# Substitutions in a nanobody against an Actinomycetes acetyltransferase (GNAT) domain-containing protein

Target: MTLLEVRPLTARDHSAVAAVLSNDNGYAERVLGRPSRLQDVDELMASRPPGTSADQKPSLGLWVDNDLVGVAELMSDFPELGTNYLGVLQIRADCQGQGLARAFHDQIAATFQEARRWRLTVVDTNSDVQGFWERMGYEQTGESRPWNSGSGVEHSVFVMERDAE

Starting nanobody (both chains are numbered sequentially): QVQLVESGGGLVQAGDSLRLSCAASGLTFRDYIMGWFRQAPGREREFVASINRSGRSKYGTDSVKGRFAISRDNAKNTMYLQMNSLKPEDTAVYYCAALPVDGPKWSYYYWGQGTQVTVSS

In silico complex, binder last:
């Protein structure tokens, strides 16, 4: 029996998270302008906007038969009350194409039902994923913003939202 | 390029009031969460206040609540911090920050150069 489980990441998961982030089919290069690094694990697990509490920022893992295959980072009531923001949802590249991203997102949405709205962005150099999010019920809002990855590479990000059902 | 320029700092006495301004350019101001941080010598930079796109405010400590008021004027691309009943412990460099609310990471902020506030007893 295959066990699919979504649960919070902890410090014991640090190296497993690093493995997911590095097995990324070029995502870090496209979005951050560099390969993933160990500091990205610390940021995924701990970084949050000022003025927010740690309770607003769950970092979650997706396990398949005790194997960590995906990570997600979200922010409740961000950027506004009633909105949940999905910062990262990433499936290990060797596990992609199996419906795991949809399963992960569906369990996250089922867990965090208090939001009126889900919000995320797609970075211009990763725009191919827009179709996936549209199939998940997200719509482009027409908003876009400049976004700097911290490496000196400037991007545009395109906002997508989904009403909670 | 994004620029944030603080003004309004200075030397004041305990009990005085002071109003800081942060003028923003190179961004669509109404779309950002704006914030004030401060750093006293030998201390880490600490969160003072933020104001989201709808005008809702948050404050870092109880000693700041009720004395400081953050506001924004989207027509002028300017954020303010009204500081009342100032205490020597408020002495710090005050930094304006703009948080891009959209993007896969929340670790990058635009920062101003800072303005010194000194409160003598």
């Amino acid at each position: 029996m295959t066990l699919l489980e979504v649960r919070p990441l902890t410090a014991r998961d640090h190296s497993a998270v690093a493995a997911v982030l590095s097995n990324d089919n070029g995502y870090a290069e496209r979005v951050l302008g560099r390969p993933s690094r160990l500091q990205d694990v610390d940021e995924l697990m701990a970084s949050r906007p000022p003025g927010t509490s740690a309770d607003q920022k769950p970092s979650l893992g997706l396990w398949v038969d005790n194997d960590l295959v995906g990570v997600a980072e979200l922010m409740s009531d961000f950027p506004e009350l009633g909105t949940n923001y999905l910062g990262v949802l990433q499936i290990r590249a060797d596990c992609q194409g199996q419906g795991l991203a949809r399963a992960f997102h569906d369990q996250i949405a089922a867990t965090f039902q208090e939001a009126r709205r889900w919000r995320l962005t797609v970075v211009d150099t990763n725009s191919d994923v827009q179709g996936f999010w549209e199939r998940m019920g997200y719509e482009q809002t027409g908003e876009s913003r400049p976004w700097n990855s911290g490496s000196g590479v400037e991007h545009s990000v395109f906002v997508m939202e989904r009403d909670a059902e | 390029q994004v620029q944030l320029v603080e003004s309004g700092g200075g030397l004041v006495q305990a009990g005085d009031s002071l109003r800081l301004s942060c003028a923003a350019s190179g961004l669509t101001f109404r779309d950002y969460i704006m914030g004030w941080f401060r750093q006293a010598p030998g201390r880490e930079r600490e969160f003072v206040a933020s104001i989201n796109r709808s005008g809702r405010s948050k404050y870092g400590t109880d000693s700041v609540k009720g004395r400081f008021a953050i506001s924004r004027d989207n027509a002028k691309n300017t954020m303010y911090l009204q500081m009342n009943s100032l205490k020597p412990e408020d002495t710090a460099v005050y930094y304006c920050a703009a948080l891009p609310v959209d993007g896969p990471k929340w670790s990058y902020y635009y920062w101003g150069q800072g303005t010194q506030v000194t409160v003598s007893s």

None of these binders was made or assayed, so all structures and effects on binding are predictions.

1. With the starting nanobody as the template, the first design combined P104->A and K105->R in CDR3. P104 had rested against target V123 and W147, while K105 formed salt bridges with target D40 and E43. The pair was predicted to be deleterious and was dropped. No reliable binding mode emerged, so the lost proline ring and the bulkier cation could not be judged separately.

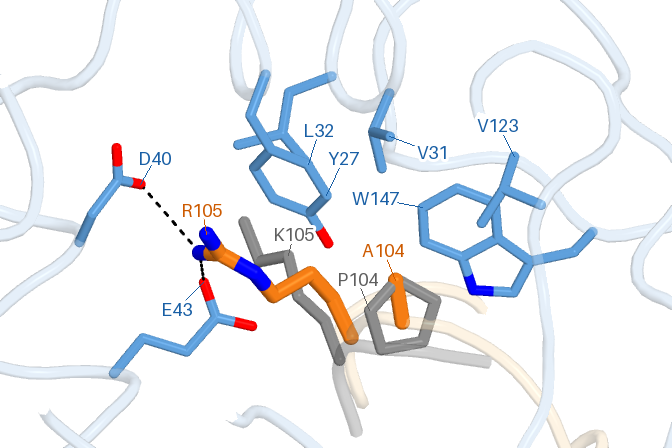
P104->A and K105->R near target D40, E43, V123 and W147, with old side chains in gray, new ones in orange and target residues in blue. Dashes in these pictures mark polar contacts in a single prediction; the text counts only contacts that most of the models share.

2. D102->N neutralized a CDR3 carboxylate that paired with target R119 and R145 and lay against T121 and V159. The modelled interface deteriorated sharply, and the substitution was discarded. The nanobody could no longer be placed with confidence. Since asparagine is nearly the same shape as aspartate, the missing charge beside two arginines was the likely cause.

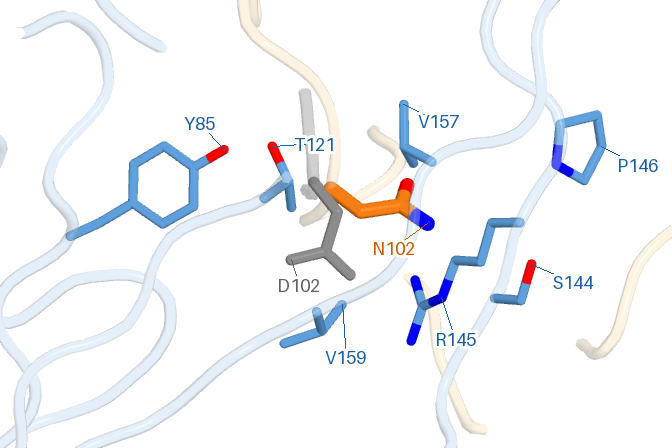
D102->N near target Y85, T121, R145 and V159.

3. D31->S in CDR1 was paired with N52->M in CDR2. D31 had formed a salt bridge with target R145, whereas N52 only grazed target E80. This design was expected to reduce affinity and was set aside. Its position on the target was uncertain. Losing the salt bridge was a plausible cost, though the methionine may also have contributed.

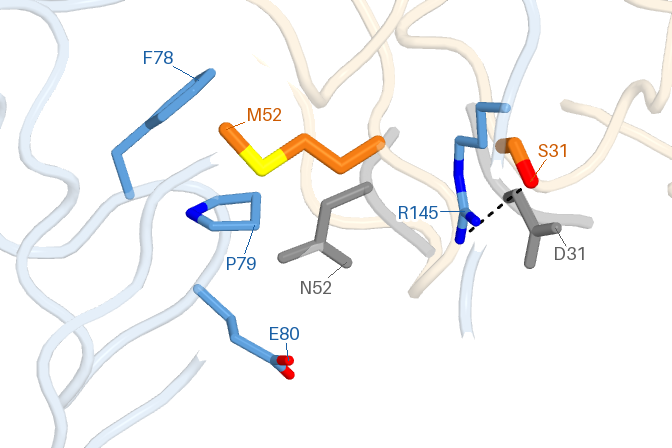
D31->S and N52->M near target P79, E80 and R145.

4. D31->W replaced the same partner of target R145 with a large aromatic ring. It was predicted to be strongly deleterious, and the template stood. There was no dependable model to inspect. Tryptophan can stack on arginine, but here it apparently could not stand in for a small carboxylate.

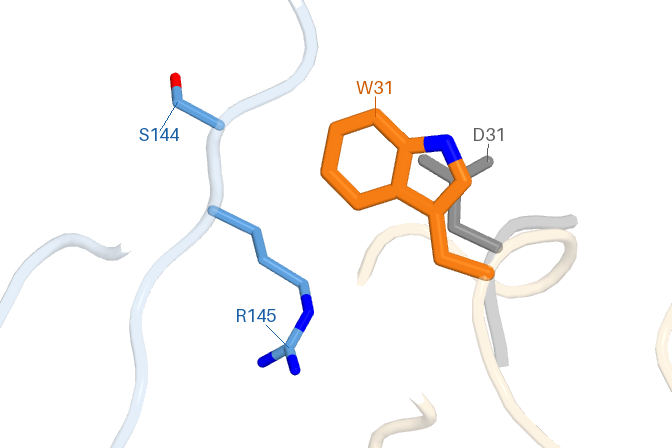
D31->W near target S144 and R145.

5. R53->A truncated a CDR2 arginine that touched target P79 and paired with E80, but also approached the like charges of R119 and R145. The prediction was neutral, and the template kept its arginine. A53 made no persistent contact, while binder D102 gained a hydrogen bond to target Y85. Attraction and repulsion around the arginine may have roughly cancelled.

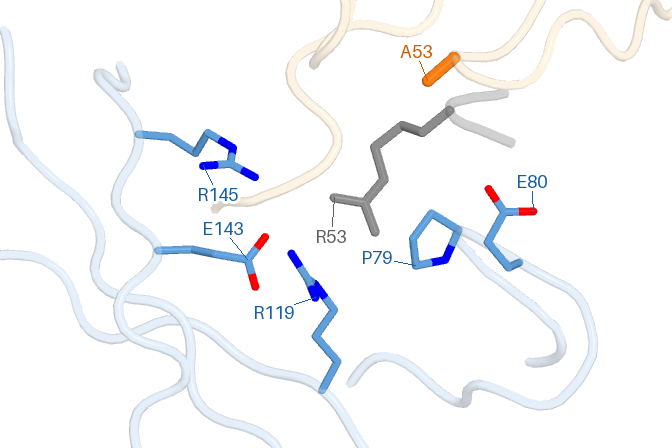
R53->A near target P79, E80, R119 and R145.

6. R56->N in CDR2 came with Y109->E in CDR3. R56 had no lasting contact with the target, and Y109 lay against target P50. The modelled interface improved greatly, and this design became the template. N56 remained free, and E109 only brushed target W147 and N148. Elsewhere, binder K58 gained a hydrogen bond to target Q56, and binder D102 packed against and hydrogen bonded to target Y85. The benefit may have come indirectly, through loop positioning or a less positive nanobody, and could not be assigned to either substitution.

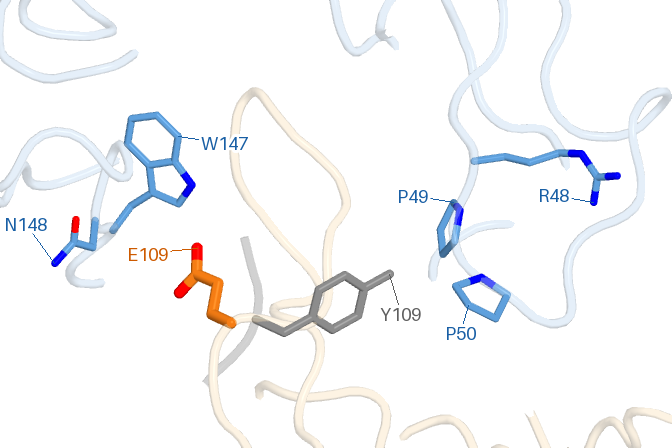
Y109->E near target P50, W147 and N148.

7. D102->E and G103->R enlarged adjacent CDR3 residues. D102 had bridged target R119 and R145, and both it and the G103 backbone hydrogen bonded to target Y85. The combination was expected to reduce affinity and was not kept. E102 still paired with R145, and R103 lay on target W147, but the R119 salt bridge and both bonds to Y85 disappeared. Either longer side chain could have disturbed a closely fitted turn.

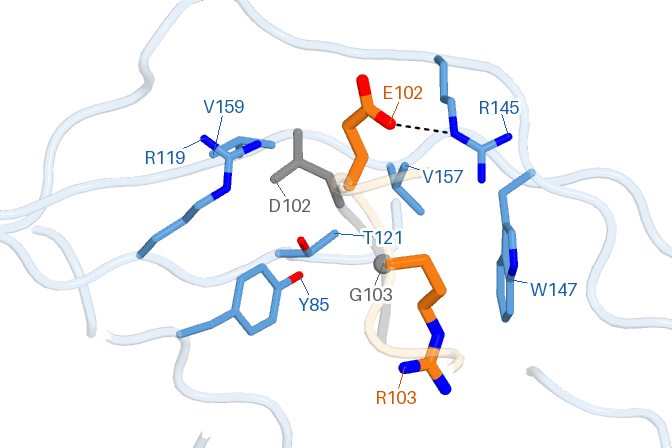
D102->E and G103->R near target Y85, R119, R145 and W147.

8. D31->E lengthened the CDR1 acid paired with target R145, while S54->A removed a CDR2 hydroxyl bonded to target E80. A large loss of affinity was predicted, and both were discarded. E31 lost R145 and sat near the like charge of target E143, and A54 scarcely reached E80. Two polar interactions had gone at once, and either loss may have mattered.

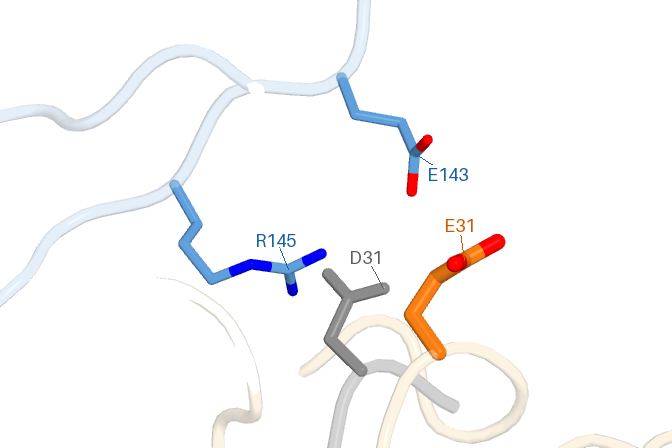
D31->E near target E143 and R145.

9. K58->E reversed the charge of the CDR2 residue bonded to target Q56. Alongside it, W106->N removed a CDR3 ring nestled among target P49, K57, E73, L74, M75, F78, Y85 and G87. The modelled interface deteriorated, leaving the template in place. The nanobody shifted, with N106 now bonding to target W147 and N148 and E58 barely reaching target G51. Vacating the tryptophan pocket probably drove the movement, although the charge reversal was not examined alone.

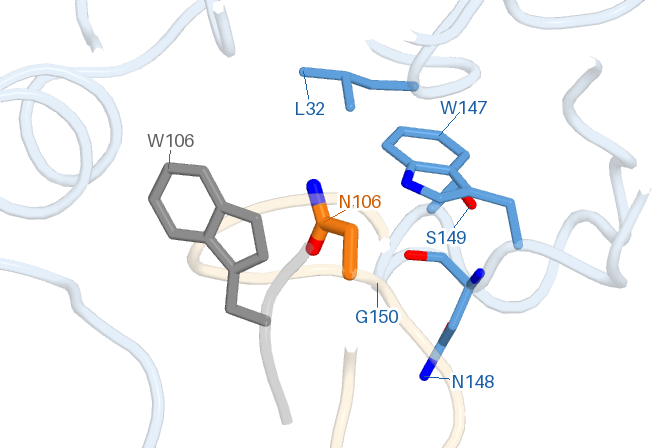
W106->N near target W147, N148 and S149, with the template superimposed on the new model.

10. G103->A and P104->Y added bulk to CDR3, where the glycine backbone bonded to target Y85 and the proline touched target V31, V123 and W147. The design was predicted to be deleterious and went no further. Y104 kept the proline's partners, but A103 lost the backbone bond, and binder D102 lost its links to target R119 and its hydrogen bond to Y85. Replacing glycine, proline or both may have reshaped the turn that presents the aspartate.

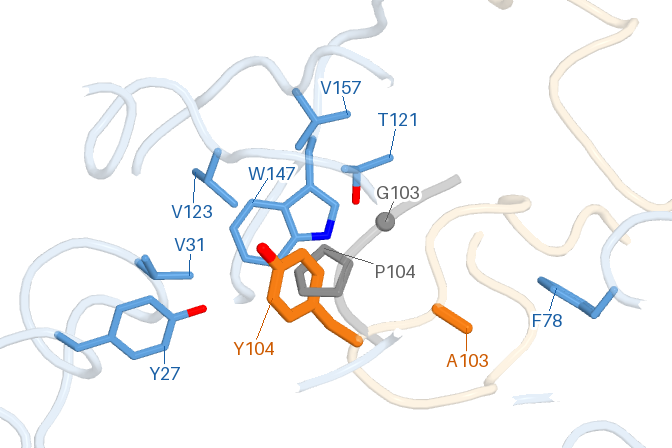
G103->A and P104->Y near target V31, V123 and W147.

11. V101->T introduced a hydroxyl at a CDR3 position that rested on target P79. This was expected to reduce affinity, so valine stayed. T101 preserved the P79 contact and added hydrogen bonds to target R119, but binder D102 lost its R119 salt bridge and its bond to target Y85. The threonine seemed to compete for the arginine, trading a charged interaction for weaker neutral ones.

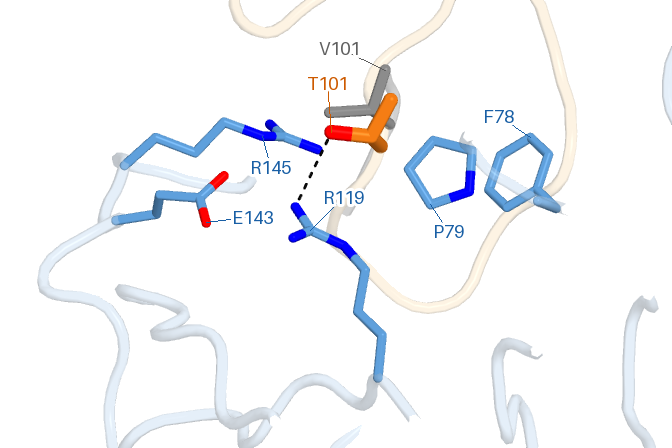
V101->T near target P79 and R119.

12. W106->Y put a smaller aromatic into the pocket lined by target P49, M75, F78 and Y85. The effect was predicted to be neutral, and the template retained tryptophan. Y106 kept those four contacts and hydrogen bonded to target E73, while giving up K57, L74 and G87. The new bond may have compensated for the reduced packing.

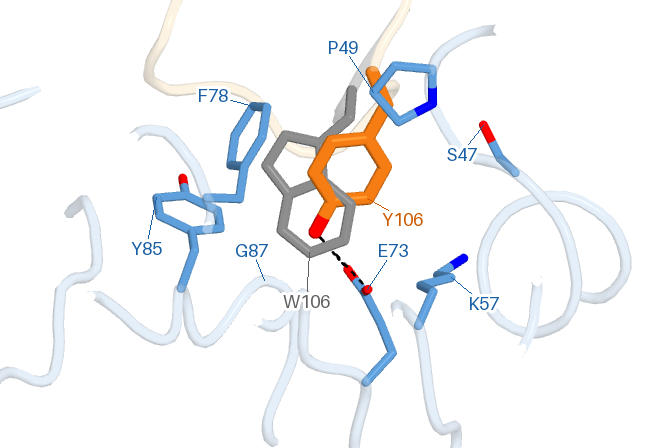
W106->Y near target P49, E73, F78 and Y85.

13. G103->T placed a branched side chain on the CDR3 residue whose backbone bonded to target Y85. The modelled interface deteriorated markedly, and the design was dropped. T103 kept that bond and added one to target W147, yet binder D102 lost its packing and hydrogen bond with Y85. Those contacts hardly explained so large a penalty. The turn may need a backbone conformation that glycine adopts most easily.

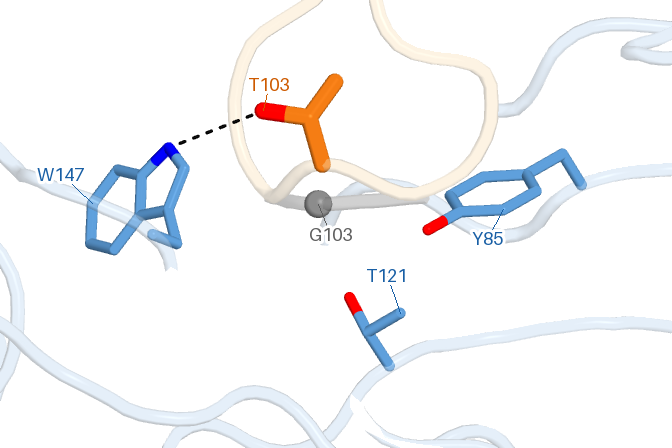
G103->T near target Y85, T121 and W147.

14. K105->G removed a CDR3 side chain that paired with target E43 and lay on W147, close to the positive R34. The substitution was predicted to be deleterious and was not adopted. G105 made no stable contact. The lysine's salt bridge and packing probably outweighed any repulsion, and glycine may also have loosened the loop.

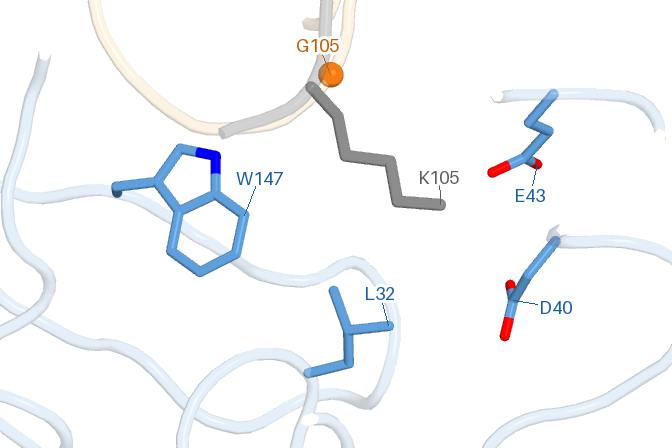
K105->G near target D40, E43 and W147.

15. N52->Y and G103->F installed aromatics in CDR2 and CDR3. N52 had bonded to the backbone of target P79, and G103 to target Y85. Affinity was expected to fall, and the template was unchanged. Y52 lay on P79, and F103 reached target V31, V123, W147 and V157. However, the hydrogen bonds from binder S54 to target E80 and from binder D102 to Y85 were lost. The added hydrophobic contact apparently did not repay the disturbance to the two loops.

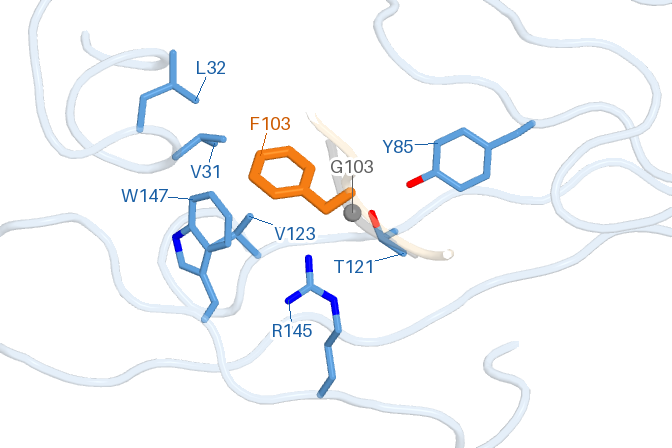
G103->F near target V31, Y85, V123 and W147.

16. R53->H in CDR2 was combined with Y108->G in CDR3. R53 had paired with target E80, and Y108 packed against target P50. Together they were predicted to be strongly deleterious and were discarded. H53 touched target P79, G108 only skimmed target N148, and binder K58 lost its bond to target Q56. Because alanine had been tolerated at binder position 53 in the earlier template, the missing tyrosine was the likelier cause, though it was not isolated.

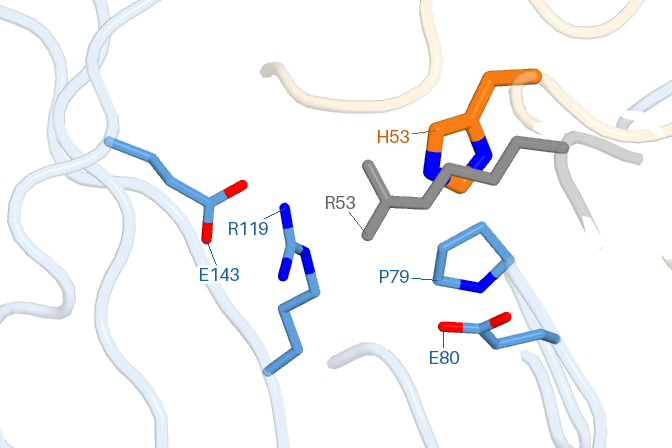
R53->H near target P79, E80 and R119.

17. D31->E, at the CDR1 partner of target R145, was joined by K58->L, which removed the CDR2 amine bonded to target Q56. The design was expected to reduce affinity severely and was abandoned. It gave no trustworthy binding geometry. Both designs containing E31 had fared very poorly, suggesting that side-chain length mattered as well as charge, although each carried a second substitution.

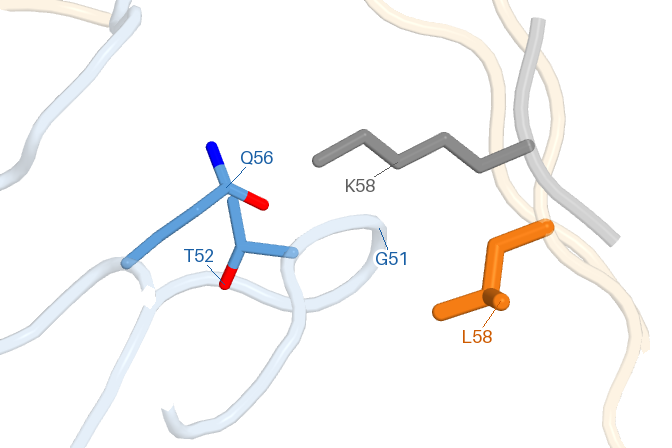
K58->L near target G51, T52 and Q56.

18. N52->T changed the CDR2 residue bonded to the backbone of target P79. It was predicted to be beneficial, and the design became the template. Binder T52 packed against and hydrogen bonded to target E80, which also gained bonds from the backbones of binder R53 and S54. The R53 salt bridge to E80, its repulsion with target R119 and the bond from binder G103 to target Y85 all disappeared. The short hydroxyl side chain probably helped CDR2 close around the E80 carboxylate.

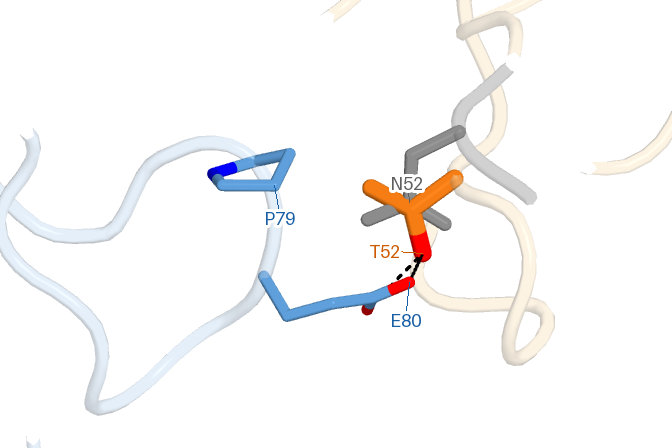
N52->T near target P79 and E80.

The best design overall was design 18, carrying N52->T, R56->N and Y109->E. Its interface was modelled with confidence and was much improved over the starting one.

Final nanobody: QVQLVESGGGLVQAGDSLRLSCAASGLTFRDYIMGWFRQAPGREREFVASITRSGNSKYGTDSVKGRFAISRDNAKNTMYLQMNSLKPEDTAVYYCAALPVDGPKWSYEYWGQGTQVTVSS

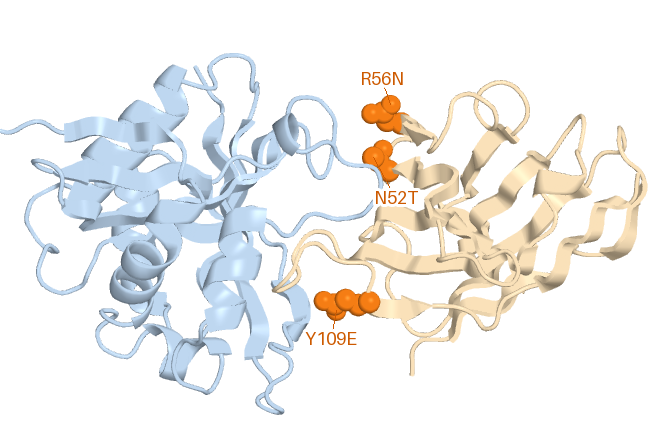
The final complex, with the target in pale blue, the nanobody in pale orange and side chains differing from the start as orange spheres.

For this target, the predictions favored short acids at binder positions 31 and 102, facing target R145 and, for D102, R119 as well. They favored an aromatic at binder 106, either tryptophan or tyrosine, in the pocket formed by target P49, M75, F78 and Y85. Lysine at binder 105 suited target E43, while the hydroxyls of binder T52 and S54, backed by backbone hydrogen bonds, suited target E80. Binder F37, F47 and Y108 covered target P50, and binder K58 bonded to target Q56, though none was varied alone. Binder N56 and E109 were supported only as a pair.

The predictions argued against replacing binder G103, neutralizing D102, putting a bulky residue at 31 or adding a competing hydroxyl at 101, and more tentatively against lengthening either acid. New contacts were repeatedly of no predicted benefit when they came with a disturbance of the CDR3 turn around D102.